A binder for this site on the DNA-packaging protein from Eubacteriales has a mixed chemical problem to solve. The surface is mostly helical, with greasy and aromatic side chains lying among lysines, glutamines and a serine. Covering the greasy parts can pay, but polar groups buried along the way need new partners to replace water.

Target sequence: MNGLDIVTSREAADWVRADYNDPVLEELIQVSYDYASGAIDGFDEKTKSAKFKRKLKLFMQNAIVSMYDDRGMIGGAAGESKEHKVKFINQSIFIQLQYGTYAETDL

Starting binder, a 71-residue minibinder: ENTIFDVFEDLAEKAKGYTSKKDLAKLFVEVFDENEPVIDDFYDMLFTDDEETRKAFYYLGDFFDFLNSLQ

Predicted complex (target, then binder):
């Protein structure tokens, strides 16, 4: 499994209103996936859950939009209300991915 | 019937009694599961810029500052 199994280039392009052929989209998809894959305990087992994959997709969407919009690192541009919302949503989703209970039969 | 903003405010208040990061993180997950925000609704909150949404995110920020201060 890789990032493209969770988020398609078409979906990413729609979210950031870019040409779906833009090669940066696949890079951002893989970077956001690799970050979660490396940071979440039991990631491979959790990805068997549809509930986990939906939350993972939301995490990746927020990260991709943030990185594409600012062309910056995860965490966004300095000091704005948008940056605070992005940071806190990422933290809330991350805690759910890390500490949530996921079964293969979860919807 | 609570709004997601009421949920965040209540969570921030309950958090003050916790001393374990893992236990508080599990409380957070339980509260979110009980209120089951639809992914689309939660995503729409990201792009809403009104006073109530800003207040909810300040409560969430205080919660995470406290959570990250625990072990």
């Amino acid at each position: 499994m890789n990032g493209l199994d969770i988020v398609t280039s078409r979906e990413a392009a729609d979210w950031v209103r870019a040409d779906y052929n833009d090669p940066v989209l696949e890079e951002l998809i893989q970077v956001s996936y690799d970050y979660a894959s490396g940071a979440i305990d039991g990631f491979d087992e959790k990805t068997k859950s549809a509930k986990f994959k939906r939350k993972l997709k939301l995490f990746m969407q927020n990260a991709i939009v943030s990185m594409y919009d600012d062309r910056g690192m995860i965490g966004g541009a300095a000091g704005e209300s948008k940056e605070h919302k992005v940071k806190f949503i990422n933290q809330s989703i991350f805690i759910q991915l890390q500490y949530g209970t996921y079964a293969e039969t979860d919807l | 019937e609570n709004t997601i903003f009421d949920v965040f405010e209540d969570l921030a208040e309950k958090a003050k009694g916790y001393t374990s990061k893992k236990d508080l993180a599990k409380l957070f997950v339980e509260v979110f599961d009980e209120n089951e925000p639809v992914i689309d609704d939660f995503y729409d909150m990201l792009f809403t810029d009104d006073e109530e949404t800003r207040k909810a995110f300040y409560y969430l920020g205080d919660f995470f500052d406290f959570l990250n201060s625990l072990q």

At the start, binder helix 2 lies against target S92, I95, Q96 and Y99, helix 3 touches target L58 and I89, and helix 4 covers the stretch around target F88. Every structure and binding effect here comes from computation, with nothing measured. All mutations are in the binder, and each variant is built on and compared with the best design so far.

## Variant 1: F28H and F47L

F28, in helix 2, packs against target S92 and I95, while F47, in helix 3, has no steady target contact. The pair comes out ahead in the prediction and is carried forward. H28 keeps that packing and hydrogen-bonds to target S92, and binder N68 gains a hydrogen bond to target Q91. A ring with polar atoms plausibly suits a serine neighbor, though L47, still without steady contact, may also contribute.

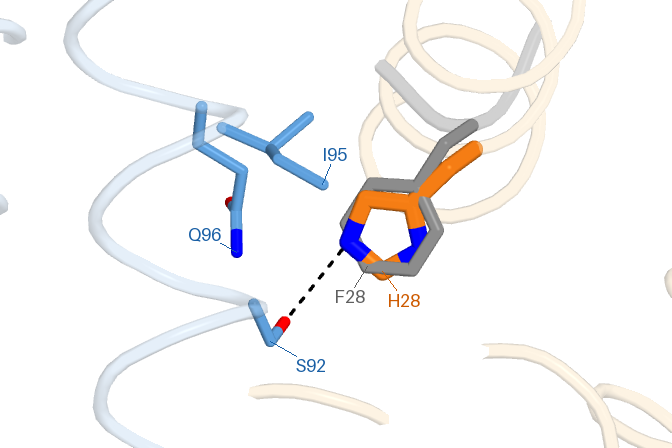
F28H beside target S92, I95 and Q96, with the old side chain gray, the new one orange and target residues blue. These views use one predicted model apiece and draw its polar contacts as dashes; some don't hold up in repeat predictions, and the text doesn't count them.

## Variant 2: M45I

M45, in helix 3, only grazes target K85. Isoleucine here is predicted to be damaging, so methionine stays. I45 packs against target I89, but helix 2 loses contacts with target I95, Q96 and Y99. Perhaps the branched side chain improves one end of the interface at the other's expense.

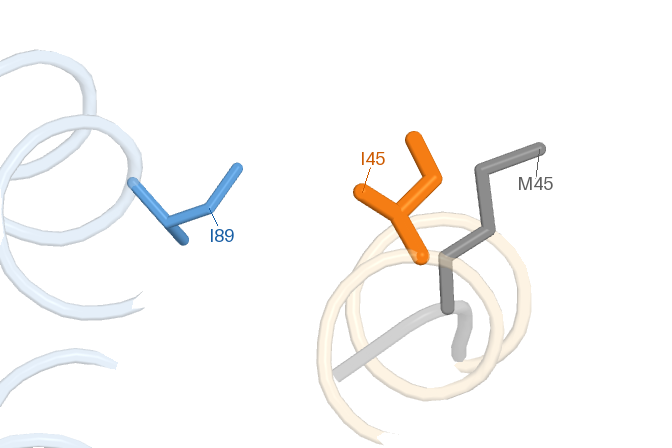
M45I with target I89.

## Variant 3: D49G and G61E

Loop residue D49 brushes target K85, and G61, in helix 4, brushes target F88. This variant falls behind in the prediction and is dropped. E61 does hydrogen-bond to target H84 and pack against F88. The cost may lie with G49, which removes a negative charge near a lysine and could loosen the loop.

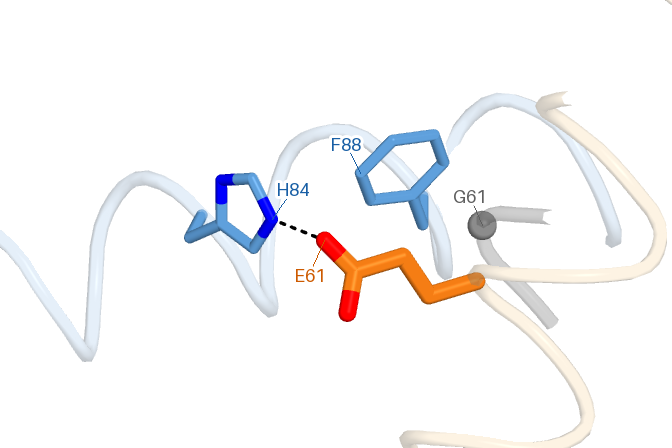
G61E with target H84 and F88.

## Variant 4: A25T and G61L

A25, in helix 2, sits against target I95 and Y99, while G61 hardly reaches target F88. The prediction puts this pair far behind, and it is discarded. No reliable bound arrangement emerges, so there are no contacts to interpret. Crowding by threonine is one guess, but leucine could equally be responsible.

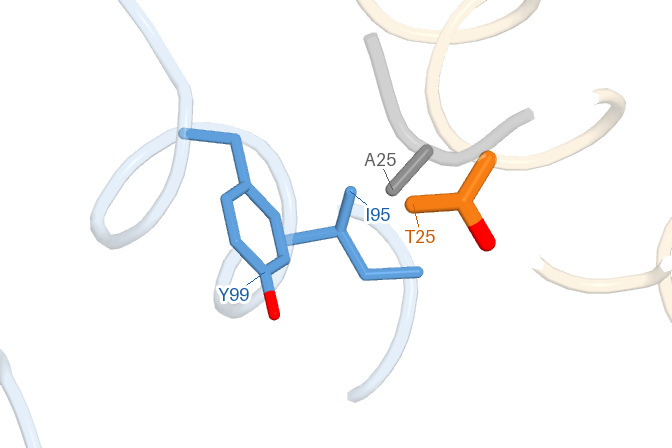
A25T with target I95 and Y99.

## Variant 5: F64L

F64, in helix 4, touches target F88, Q91, S92 and I95. Leucine is predicted to be advantageous and is kept. L64 touches only target F88 and Q91, and binder N68 loses its hydrogen bond, but binder H28, V29 and L67 pick up target Q96, G100 and I95, respectively. The smaller side chain may let its neighbors settle differently.

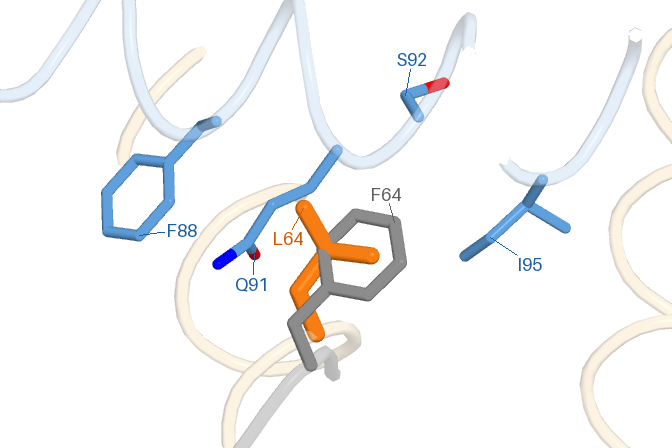
F64L among target F88, Q91, S92 and I95.

## Variant 6: V29A and G61E

V29, in helix 2, contacts target I95, Q96, Y99 and G100, and G61 still just skims target F88. Together the mutations come out ahead in the prediction, and both are retained. A29 keeps only target Y99, while E61 again hydrogen-bonds to target H84 and packs against F88. Glutamate's return in an improved design casts suspicion on D49G in variant 3, although the backgrounds differ and neither pairing isolates it.

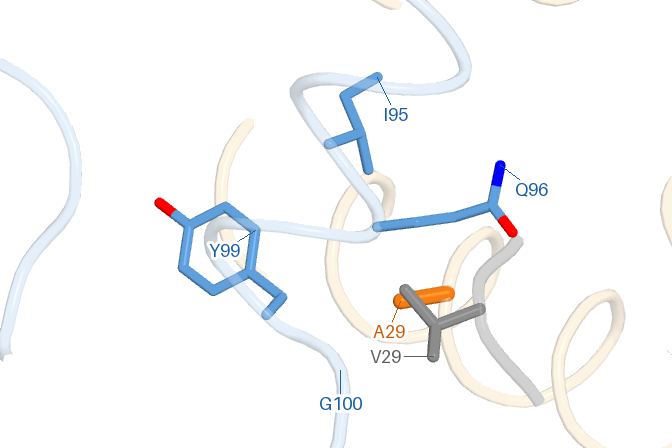
V29A with target I95, Q96, Y99 and G100.

## Variant 7: N35Y and R54L

Neither binder N35, in a loop, nor binder R54, in helix 4, makes steady target contact. The combination is predicted to be advantageous and becomes the best design so far. Y35 remains out of steady contact and L54 only grazes target K85, so the effect looks indirect. Binder D33 gains a backbone hydrogen bond to target K51 and packing against G100. Removing a positive charge near target K85 might also help.

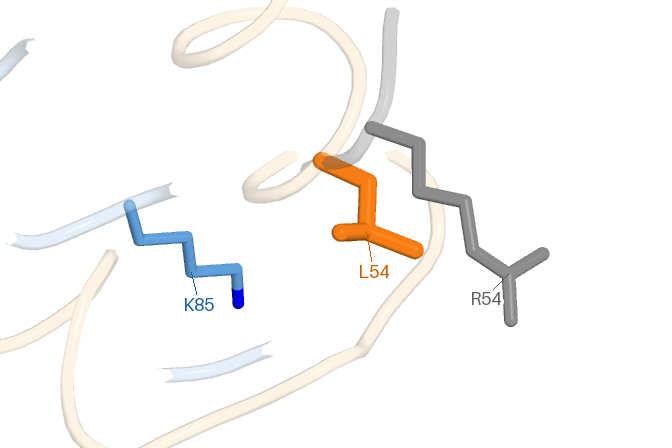
R54L near target K85.

## Variant 8: Y43Q and L60F

Y43, in helix 3, packs against target W15, L58 and Q61 and hydrogen-bonds to that glutamine. L60, in helix 4, contacts target I89 and S92. Predicted to be severely damaging, the pair is set aside. Q43 retains only target W15, while F60 adds target F88. Losing tyrosine's broad ring is a plausible cause, as is extra bulk at 60.

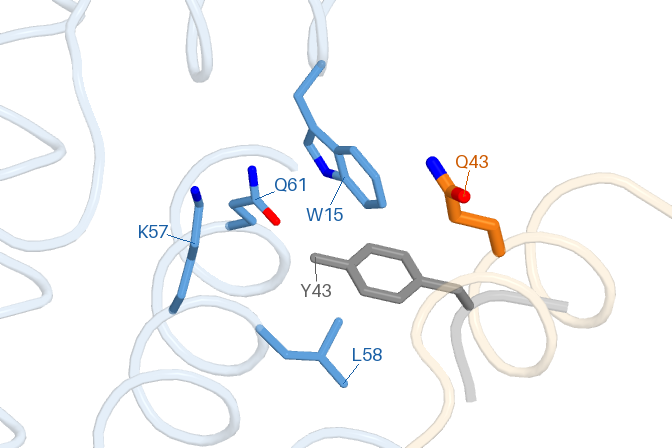
Y43Q with target W15, K57, L58 and Q61.

## Variant 9: D33E and V38I

D33, in helix 2, makes a salt bridge and a backbone hydrogen bond with target K51, packs against G100 and hydrogen-bonds to the backbone of T101. V38, in helix 3, lightly touches target K55 and Q96. This variant lands far behind in the prediction and is not kept. E33 preserves only the salt bridge, and I38 has no steady contact. Glutamate may be too long for aspartate's network.

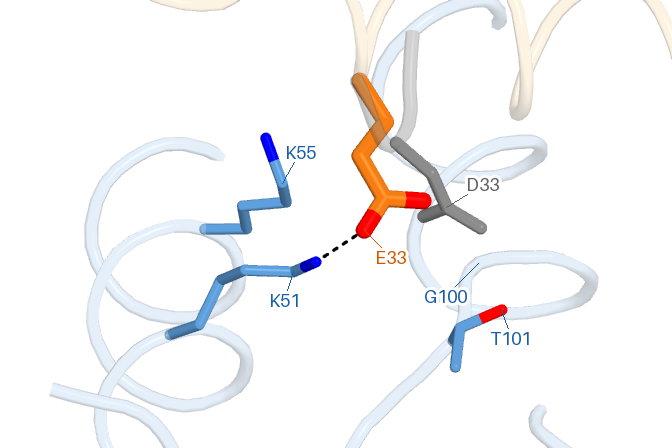
D33E with target K51, K55, G100 and T101.

## Variant 10: E61H and N68G

In helix 4, binder E61 hydrogen-bonds to target H84 and rests on F88, while N68 hydrogen-bonds to target Q91. Changing both is predicted to be very damaging, so neither change stays. H61 keeps the packing, but both hydrogen bonds disappear. Either loss could matter, and glycine may also fray the helix end.

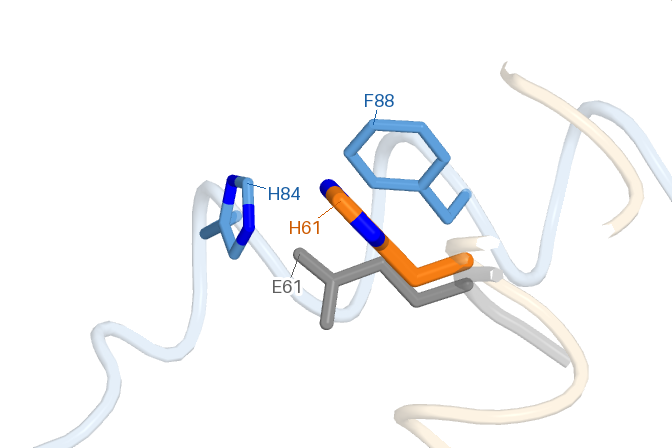
E61H with target H84 and F88.

## Variant 11: D33A and L60M

D33 links to target K51, G100 and T101, and L60 lies against target I89 and S92. The result comes out far behind in the prediction and is dropped. The binder shifts on the target, A33 scarcely reaches target K51, and M60 trades target S92 for F88. Losing the carboxylate probably removes an anchor, though methionine's share is unknown.

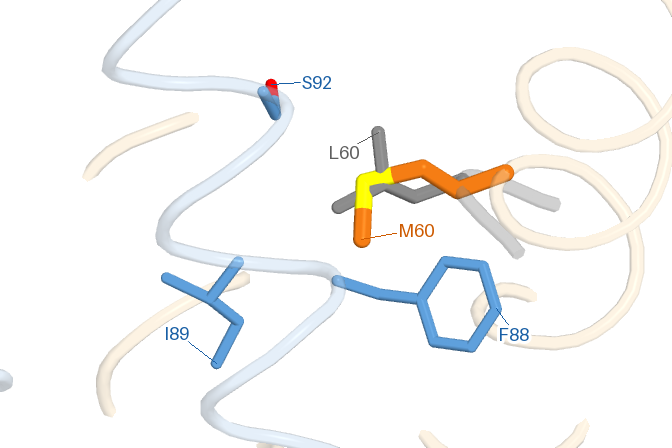
L60M with target F88, I89 and S92.

## Variant 12: Y43W and E61F

Y43 contacts target W15, L58 and Q61, and binder E61 contacts target H84 and F88. These larger aromatics are predicted to be highly damaging and are discarded. W43 now lies against target L58, I89 and I93, while F61 keeps target F88. Both positions lose their hydrogen bonds, which added greasy surface apparently cannot make up for.

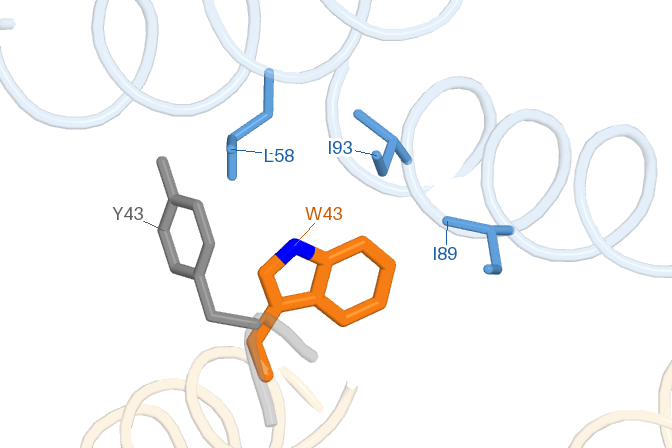
Y43W with target L58, I89 and I93, the old binder laid onto the new pose.

## Variant 13: L64T

L64 packs against target F88 and Q91. Threonine comes out far behind in the prediction, so leucine remains. T64 touches the same residues, while binder L60 loses target S92. The contacts explain little here, but threonine is shorter, more polar and a poorer helix former, any of which could hurt.

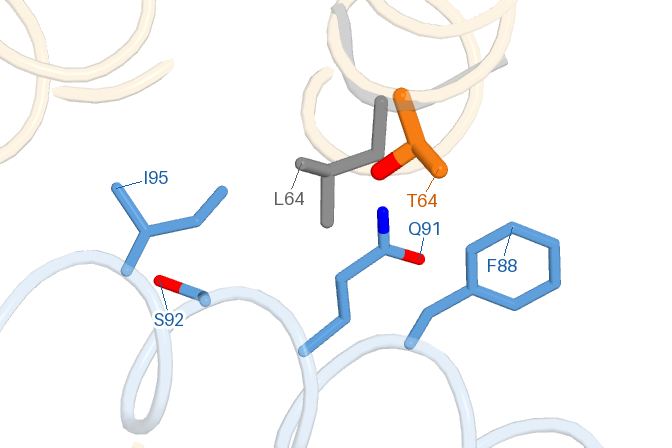
L64T among target F88, Q91, S92 and I95.

## Variant 14: F57H and L67V

In helix 4, F57 spans target H84, K85, F88 and I89, while L67 grazes target Q91 and I95. The pair is predicted to be tolerated, with no gain to carry forward. H57 keeps target K85 and I89, V67 has no steady contact, and binder M45 and T48 lose backbone hydrogen bonds to target K85. A similarly sized ring may be an adequate stand-in.

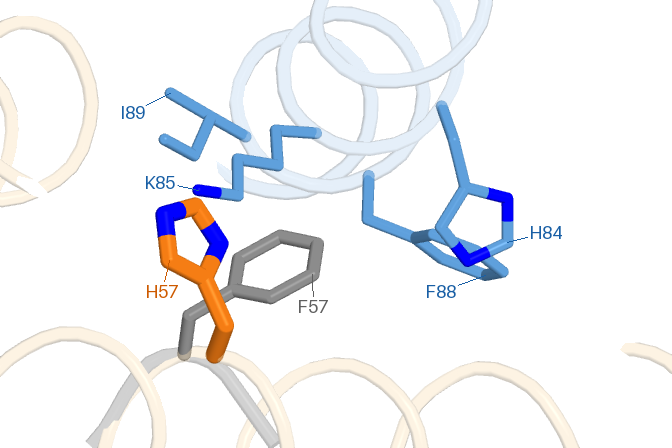
F57H with target H84, K85, F88 and I89.

## Variant 15: K22H

K22, in helix 2, lies against target Y99. Histidine comes out about level in the prediction, and lysine is retained. H22 makes the same contact, suggesting that this spot needs some surface against the ring more than it needs a positive charge.

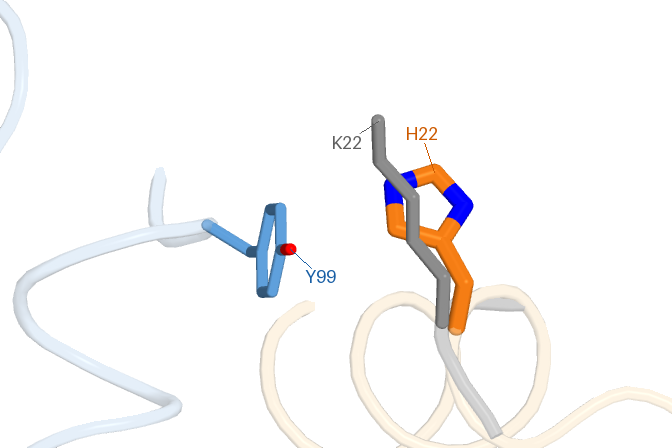
K22H with target Y99.

## Variant 16: L64F and D65I

L64 touches target F88 and Q91, and its helix 4 neighbor D65 touches target F88. The prediction finds this combination tolerated, leaving the best design so far unchanged. F64 regains target S92 and I95, and I65 stays on target F88. Leucine's earlier edge may depend on its surroundings, or isoleucine may offset the reversal.

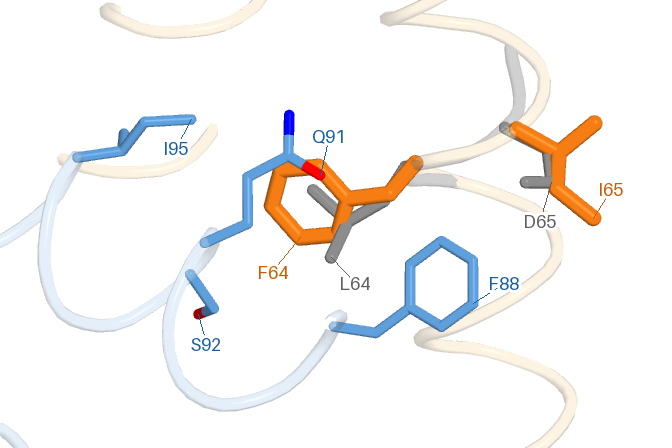
L64F and D65I with target F88, Q91, S92 and I95.

## Variant 17: D33E and I39V

D33 engages target K51, G100 and T101, while I39, in helix 3, packs against target K55 and L58. This variant comes out behind in the prediction and is not adopted. E33 again keeps the salt bridge but loses target G100 and T101, and V39 has no steady contact. The repeat suggests that length matters at 33, though valine's shorter reach may contribute.

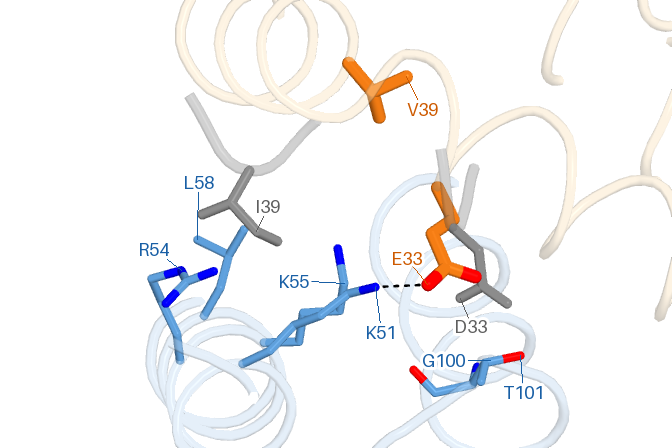
D33E and I39V with target K51, R54, K55, L58, G100 and T101.

## Variant 18: F57Y

F57 lies across target H84, K85, F88 and I89. Adding a hydroxyl is predicted to be strongly damaging, so phenylalanine stays. Y57 keeps only target K85 and F88, and distant binder D33 loses its hydrogen bonds to target K51 and T101. Since histidine was tolerated in variant 14, the trouble is more likely added length than polarity alone.

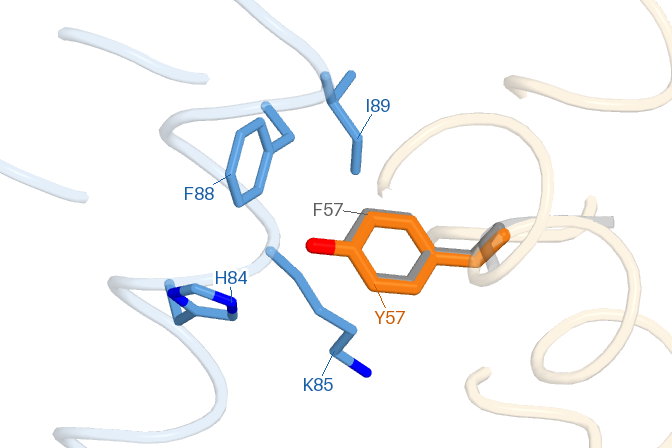
F57Y with target H84, K85, F88 and I89.

## Variant 19: F57M and L64A

F57 covers target H84, K85, F88 and I89, and L64 covers target F88 and Q91. The prediction places the pair far behind, and it is dropped. The binder moves, M57 holds only target K85 and F88, and A64 barely reaches target Q91. Helix 4 probably loses too much packing, though the two effects cannot be separated.

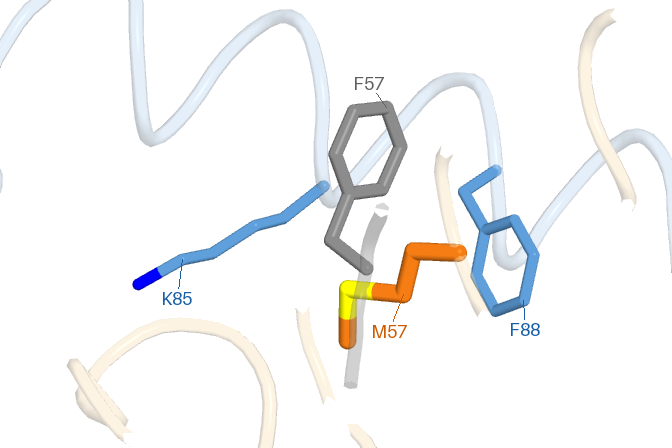
F57M with target K85 and F88, the old binder laid onto the new pose.

## What this target wants

The best design overall is variant 7, carrying F28H, V29A, N35Y, F47L, R54L, G61E and F64L. It comes out far ahead of the start in the prediction, with a confidently modelled interface.

Final binder: ENTIFDVFEDLAEKAKGYTSKKDLAKLHAEVFDEYEPVIDDFYDMLLTDDEETLKAFYYLEDFLDFLNSLQ

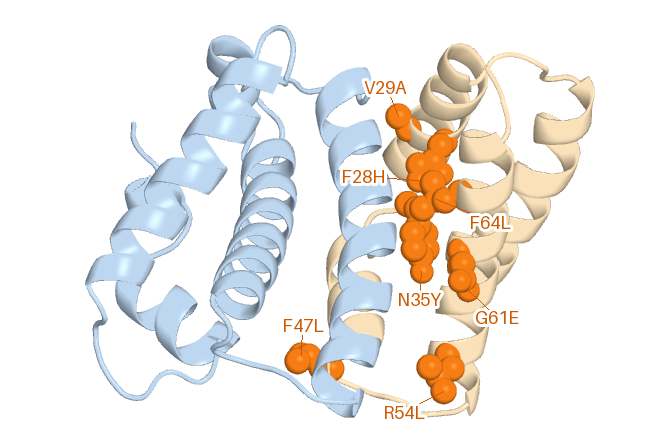
The whole final complex, target pale blue and binder pale orange, with side chains that differ from the start as orange spheres.

The predictions favor greasy packing with well-placed polar partners. Binder F57, L60 and L64 cover the patch around target F88 and I89, while I39, F42, Y43 and L46 extend the packing toward target L58 and W15. Position 57 appears to suit a compact ring, and 64 a substantial hydrophobic side chain. Alanines at 25 and 29 fit against target I95 and Y99.

Among polar contacts, the favored design pairs binder H28 with target S92, D33 with target K51 and T101, Y43 with target Q61, E61 with target H84, and N68 with target Q91. Most of this evidence comes from paired mutations, so individual preferences are tentative.

The clearest things to avoid, each predicted to be damaging on its own, are tyrosine at 57, threonine at 64 and isoleucine at 45. Be wary, too, of lengthening or removing the aspartate at 33, or of trading the hydrogen bonds at 43 and 61 for bulk.